User: What surface does this minibinder cover on its target, a bacterial NUDIX hydrolase?

Target: MRYRRSSRKKRYPSYLKTNRSPSNPLPTVDLIIESRDGIVLIERKNPPRGWALPGGFVDYGESLESAAVREAREETGLDVELVRQFHTYSDPDRDPRHHTITTVFIARSEGKPSAGDDARAAGTFRRENLPEQIAFDHRQILHDYFTRRY

Starting binder: HVSRDQRDYERIIAHLVRQMPPGTESRRRVQRLLDALKREAEAGGDSEEFARKAMALIRLARRLVKLEARKERARRARR

Here is the predicted structure of the unmutated complex.
Amino acid sequence: MRYRRSSRKKRYPSYLKTNRSPSNPLPTVDLIIESRDGIVLIERKNPPRGWALPGGFVDYGESLESAAVREAREETGLDVELVRQFHTYSDPDRDPRHHTITTVFIARSEGKPSAGDDARAAGTFRRENLPEQIAFDHRQILHDYFTRRY
Amino acid sequence: HVSRDQRDYERIIAHLVRQMPPGTESRRRVQRLLDALKREAEAGGDSEEFARKAMALIRLARRLVKLEARKERARRARR
Repeated sequence: MRYRRSSRKKRYPSYLKTNRSPSNPLPTVDLIIESRDGIVLIERKNPPRGWALPGGFVDYGESLESAAVREAREETGLDVELVRQFHTYSDPDRDPRHHTITTVFIARSEGKPSAGDDARAAGTFRRENLPEQIAFDHRQILHDYFTRRY
Repeated sequence: HVSRDQRDYERIIAHLVRQMPPGTESRRRVQRLLDALKREAEAGGDSEEFARKAMALIRLARRLVKLEARKERARRARR
């Protein structure tokens, strides 16, 4: 009898009554691309500035995996092999632009990264030489990666 | 032609516009500013200036979405 409290108690979101779209977060992907010389980061040209994992928004009709492979090509010029999903990060404030949810992939590539049109630079890094300015929540993501938290 | 960052900013702003009720001044204001920003980009504007304006518009739009949500709650609380 205590278990009859269900989602029925929650009202439909107001967008169903006002002809407006729901206030959903936007999905993104990011990649930890493992290469011979470390993991790949790009230096962002535009806000939020800093070094970041390669990644971006998932397009409509695109799987997370397809988005990850596409973003790797677009941002670093690399063709990657996806190894596994690492973890999904969903703090509502992780992206200063908007509420995003990112699924992080571990990937591998044999090539050298090159900066895409919207990046100042691309490079490889090891744990001991990570740059000081890292965008988004990517410093936490890298900490979790290097400590094998997931 | 159009940079990936520009498309990302436009995607976010359009998403926020759709979260406001049609016919509100809040929605019209953000839509006008988005349309103006897109025209500047089509005319070959500076990408750093575009990014600054886009971020400012995102911040404004977020505030207006919250404002419209508060107005709606207030209307529903009336008898």

Model: The binder's first helix runs from the target's acidic E71, E75 and D118, across L26, F57, R97 and H98, to the loop around S23. Its third helix meets target N46, R49, P96 and R97. The structures and all effects on binding come from a computational model, not from measurements. Each mutant is compared with the parent, the best design so far.

User: What does R62H do, given that the arginine hydrogen-bonds to the backbone of target P96 and R97?

Model: The modelled interface improves, and this mutant becomes the parent. H62 rests against target H98 and hydrogen-bonds to it, so a compact polar ring may suit this loop better than a long, flexible chain.

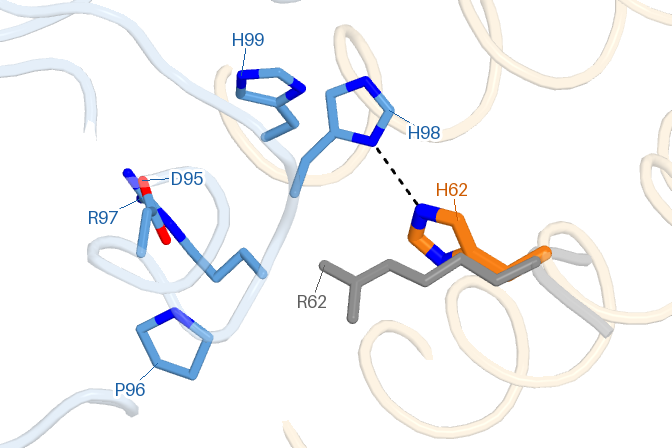
R62H beside target D95 to H99, with the old side chain gray, the new one orange and target residues blue. These views use one predicted model apiece and draw its polar contacts as dashes; the text counts only contacts that most of the models share.

User: Binder D8 touches target F57 and forms a salt bridge with R97. What about D8I?

Model: It is predicted to weaken binding greatly. Isoleucine still meets F57 but cannot pair with R97, which suggests that hydrophobic contact alone is insufficient here.

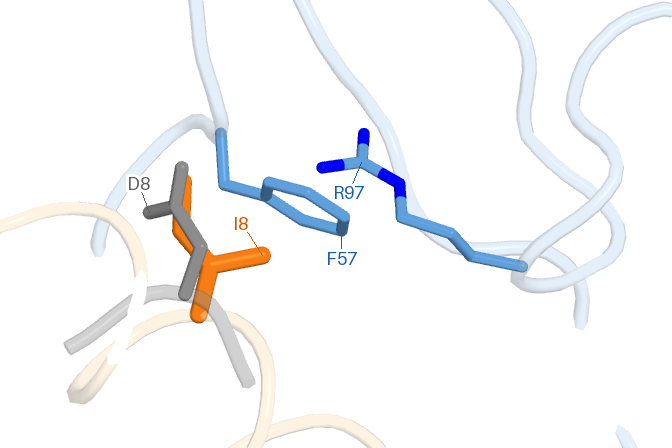
D8I with target F57 and R97.

User: And R11Y/L16F? Binder R11 lies on target F57 and pairs with D59, while binder L16 touches target H98.

Model: The pair is computed to be very unfavorable. Y11 contacts target L26 and F57, and F16 stays on H98, but the D59 salt bridge disappears, as do hydrogen bonds from binder S3 and D5 to target D118. Those losses may be responsible, though neither mutation can be blamed separately.

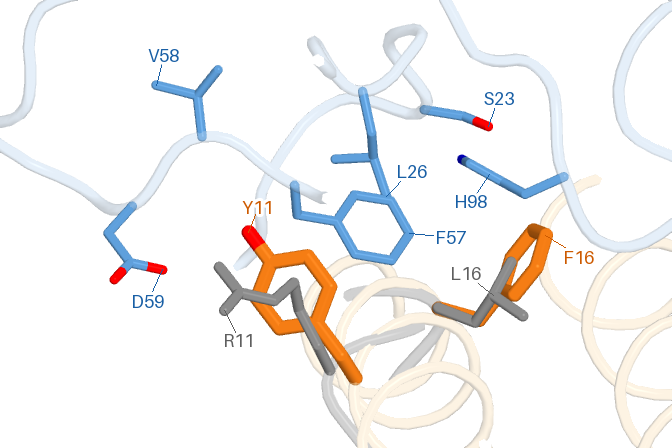
R11Y/L16F with target L26, F57, D59 and H98.

User: Binder R18 shares a backbone-to-backbone hydrogen bond with target S21. Does R18S matter?

Model: It is predicted to be harmless, with no gain, so the parent stays. Serine keeps that bond, which needs no particular side chain.

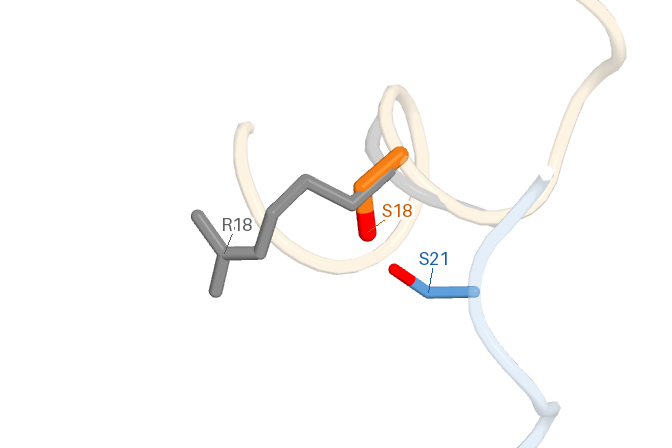
R18S with target S21.

User: How does R7M fare, where the arginine only grazes target E74?

Model: The modelled interface deteriorates sharply. Methionine finds no lasting partner, and binder S3 and D5 lose their hydrogen bonds to target D118. Positive charge may help near this acidic patch, but so faint a contact hardly explains the size of the effect.

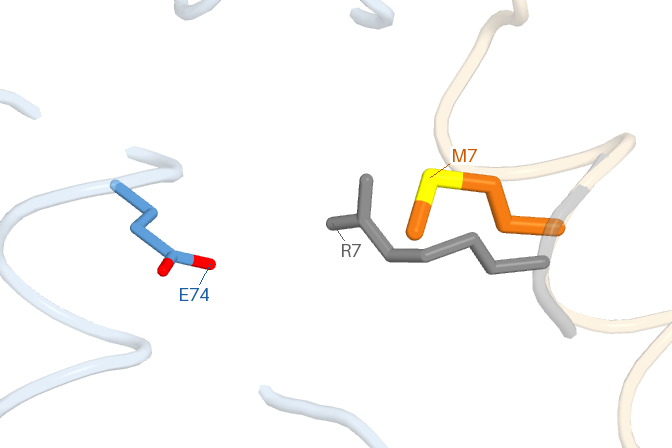
R7M with target E74.

User: Binder D5 pairs with target R44, hydrogen-bonds to N46 and sits near the like-charged D118. What happens with D5E?

Model: It is computed to be unfavorable. Glutamate keeps those partners and adds a bond to the N46 backbone, but binder R4 loses its bond to the backbone of target G55. The extra length may nudge the helix out of place.

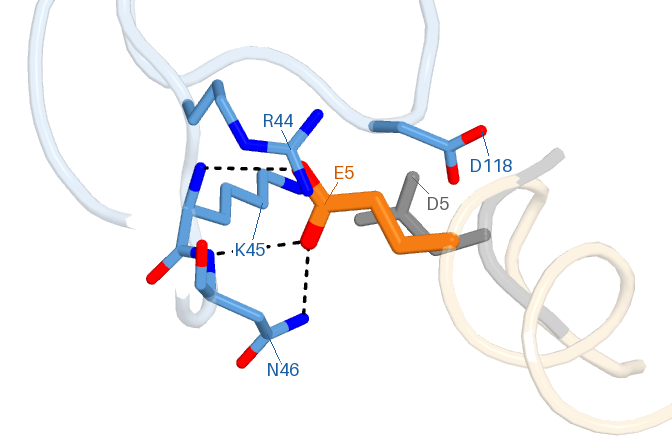
D5E with target R44, N46 and D118.

User: What about R18Q, back at the backbone contact with target S21?

Model: The modelled interface is essentially unchanged, and the parent keeps R18. Glutamine makes the same backbone bond, which probably explains why.

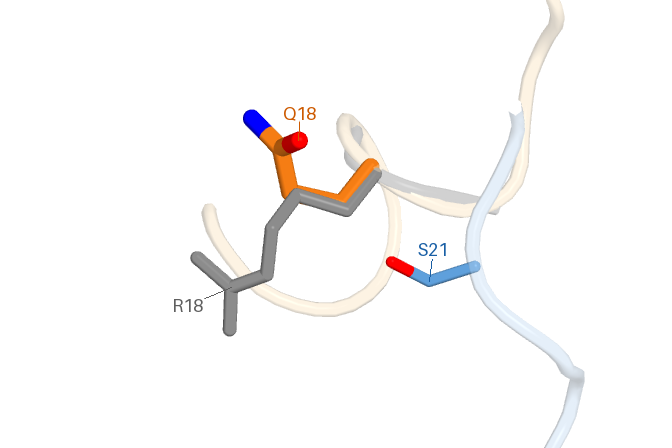
R18Q with target S21.

User: Binder H15 touches target L26 and H98 and bonds to the N24 backbone. Binder Q19 touches target S21 and bonds to S23. What does H15L/Q19W do?

Model: It is predicted to weaken binding. Tryptophan spreads over target S21 to S23 and H98, while leucine keeps the packing but cannot bond to N24. The binder also loses its D8 salt bridge and H62 hydrogen bond. Added bulk apparently fails to repay the polar losses, though the two mutations are not separated.

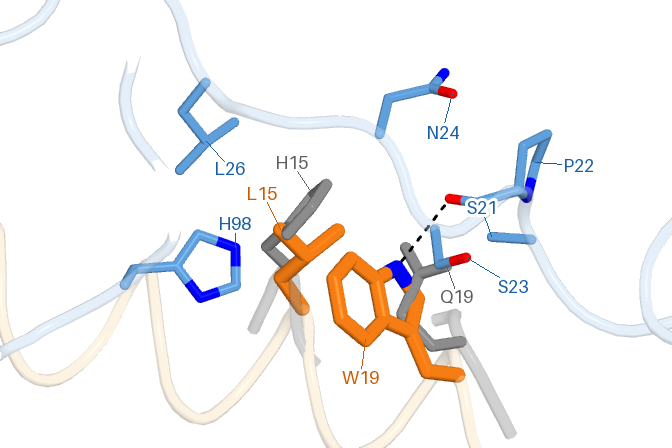
H15L/Q19W with target S21 to N24, L26 and H98.

User: And R11P/R18E, at the positions meeting target F57 and D59, and S21, respectively?

Model: This mutant is predicted to be very harmful. Proline touches F57 without the D59 salt bridge, E18 has no stable contact, and the interactions of the binder's N-terminal end rearrange. Proline may distort the helix, but R18E could contribute too.

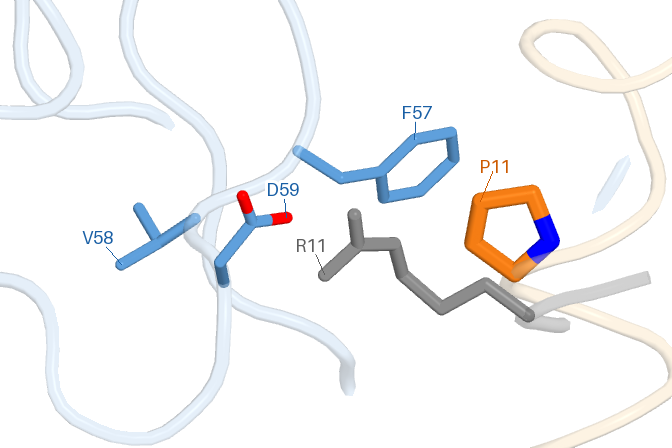
R11P with target F57, V58 and D59.

User: In the binder's loop, P21 leans on target R20, and P22 brushes target T18 and N19. How about P21W/P22Q?

Model: The computed effect is strongly unfavorable. W21 still meets R20, and Q22 has no steady partner. These small contact changes explain little; perhaps the prolines hold the loop in shape.

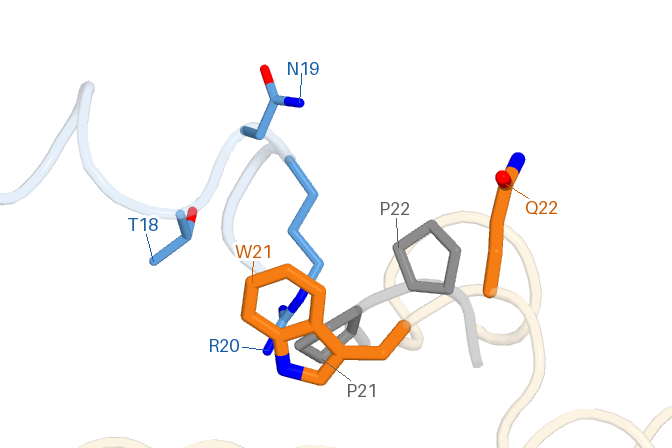
P21W/P22Q with target T18, N19 and R20.

User: What does R18W do at the backbone bond to target S21?

Model: It is computed to be neutral and is not carried forward. Tryptophan keeps the bond and adds contact with target N19, so side-chain size seems to matter little here.

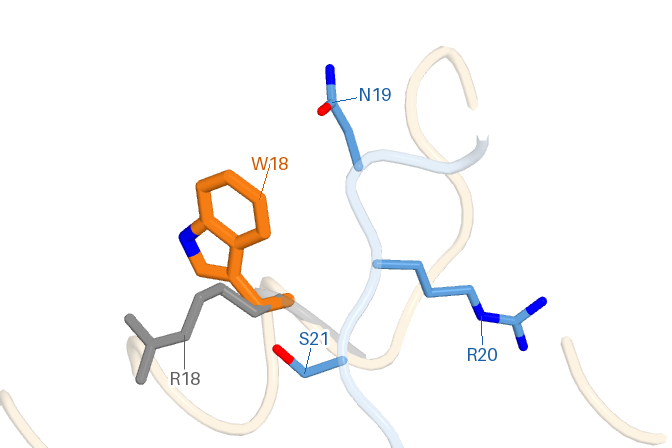
R18W with target N19, R20 and S21.

User: Binder R4 forms salt bridges with target E71, E74 and E75 and bonds to the G55 backbone. What about R4S?

Model: Predicted binding stays about the same, and the parent is retained. Serine keeps only a hydrogen bond from its backbone to target D118. The contacts do not explain this tolerance, though the cost of ordering and desolvating arginine may offset its salt bridges.

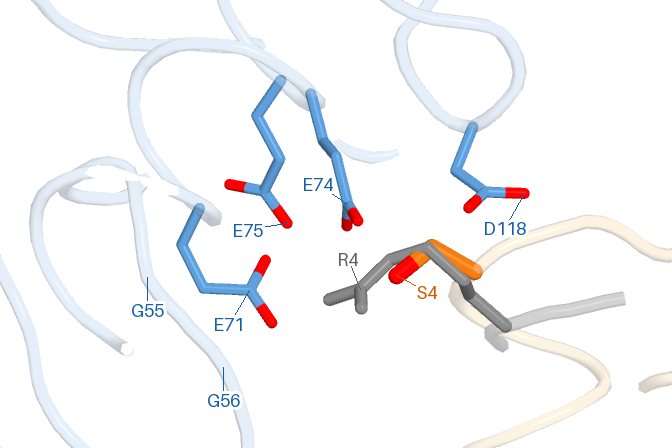
R4S with target G55, E71, E74, E75 and D118.

User: And Q19D, where the glutamine contacts target S21 and S23?

Model: It is predicted to be harmless but no better, so it is not kept. Aspartate bonds to target S23 and the N24 backbone, while binder P21 loses contact with target R20. The gains and losses may cancel.

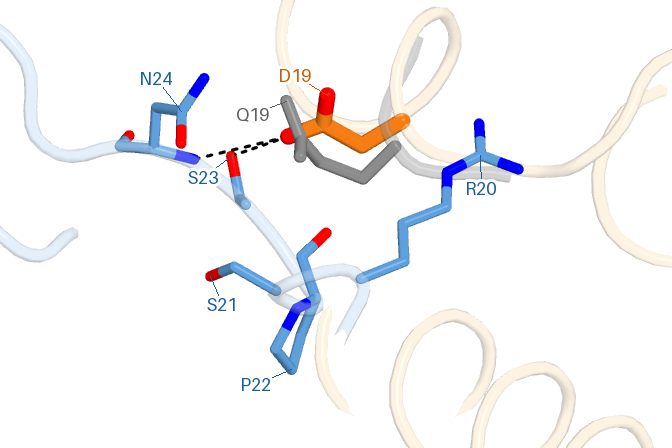
Q19D with target R20 to N24.

User: What does D5N do to the aspartate's site among target R44, N46 and D118?

Model: The modelled interface deteriorates. Asparagine removes the like-charge contact with D118 but loses the R44 salt bridge and N46 hydrogen bond. Together with D5E, this suggests that both charge and length matter.

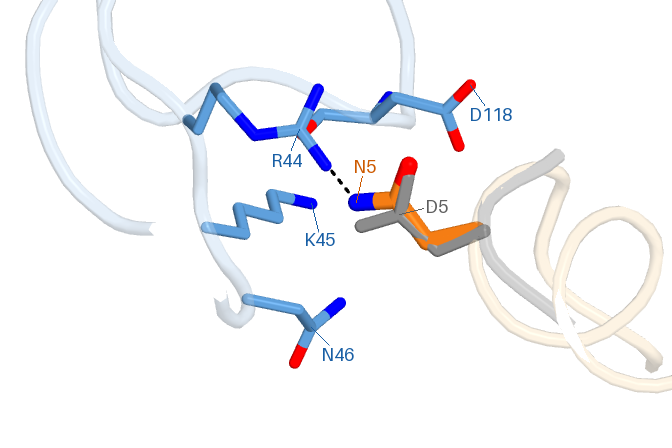
D5N with target R44, N46 and D118.

User: Binder I12 nestles against target F57, R97 and H98. How does I12Y fare?

Model: It is predicted to weaken binding severely. The mutant cannot be placed reliably on the target, so its contacts are unknown. Tyrosine is plausibly too large for the space.

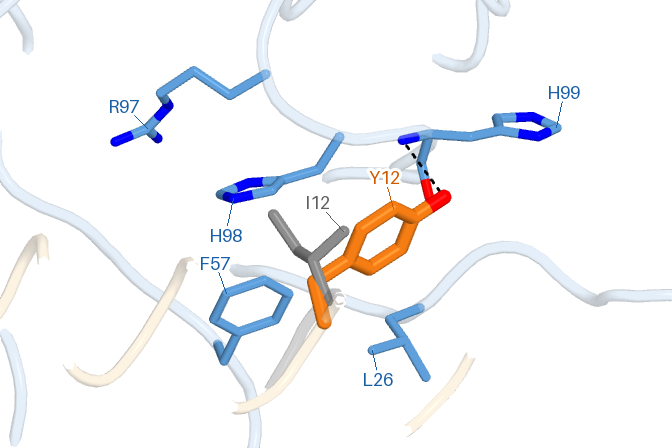
I12Y with target L26, F57, R97 and H98.

User: What about R4K, where the arginine reaches target G55, E71, E74 and E75?

Model: It is predicted to be helpful and joins R62H in the parent. Lysine keeps the G55 bond and the E71 and E75 salt bridges, and now simply lies against E74, while binder D8 loses its pairing with target R97. Since serine matches arginine, lysine may be supplying charge pairing with a better fit or at lower cost.

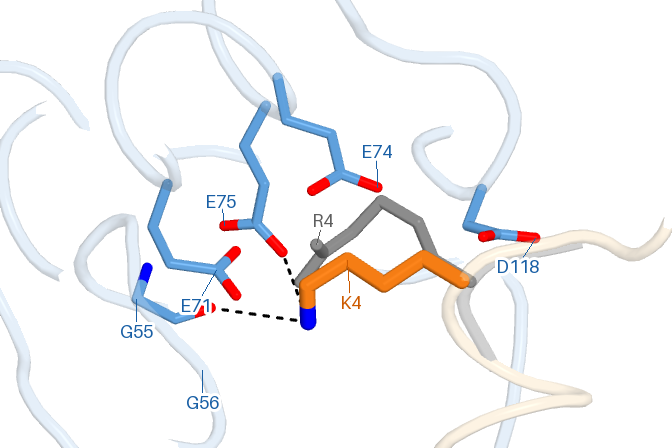
R4K with target G55, E71, E74, E75 and D118.

User: In this parent, binder Q19 bonds to target S23 and, through its backbone, R20, while binder S47 scarcely reaches target N46. What does Q19S/S47E do?

Model: It is predicted to strengthen binding, and both mutations are kept. S19 rests on S23, and E47 packs against and hydrogen-bonds to N46, despite the nearby negative charge of target D118. Binder D8 regains its salt bridge, while binder R7 loses one with target E74. Firmer contact with N46 may be the reason, but neither mutation is tested alone.

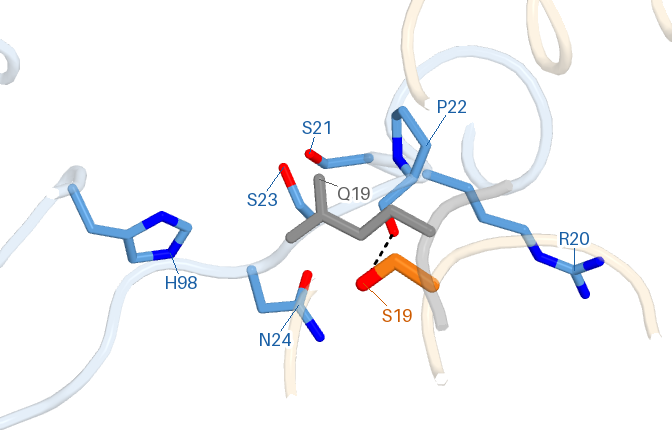
Q19S with target R20 to N24 and H98.

User: Which design ranks highest overall?

Model: R4K/Q19S/S47E/R62H, whose modelled interface is confident and far better than that of the start.

Its sequence: HVSKDQRDYERIIAHLVRSMPPGTESRRRVQRLLDALKREAEAGGDEEEFARKAMALIRLAHRLVKLEARKERARRARR

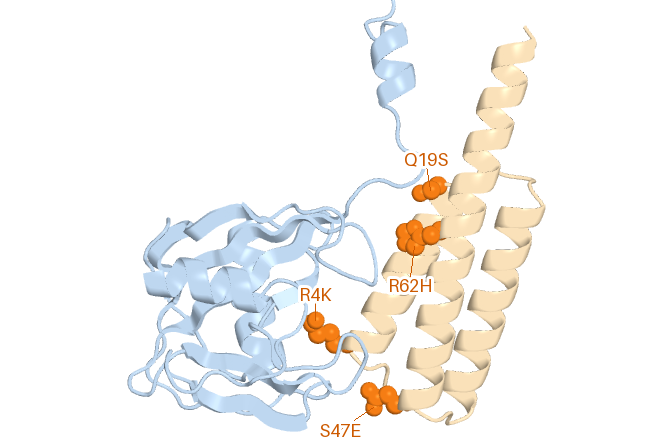
The final complex, with the target pale blue, the binder pale orange and side chains that differ from the start as orange spheres.

User: So what does this target want from a binder?

Model: The predictions favor a first helix with modestly sized hydrophobic residues, I12 and L16, on the patch formed by target F57, R97 and H98, and H15 reaching target N24 and L26. Around them they favor matched charges: binder K4 with target E71 and E75, the short acid D5 with target R44, D8 with target R97, and R11 with target D59, along with R7 near the acidic patch. On the third helix they favor H62 against target H98 and, in combination with S19, E47 against target N46.

Binder position 18 tolerates serine, glutamine or tryptophan. The predictions argue against tyrosine at 12, lengthening or neutralizing D5, and hydrophobic replacements for R7 or D8. Judging only from paired mutations, they also disfavor proline within the first helix, replacing the loop prolines, and trading polar contacts for aromatic bulk.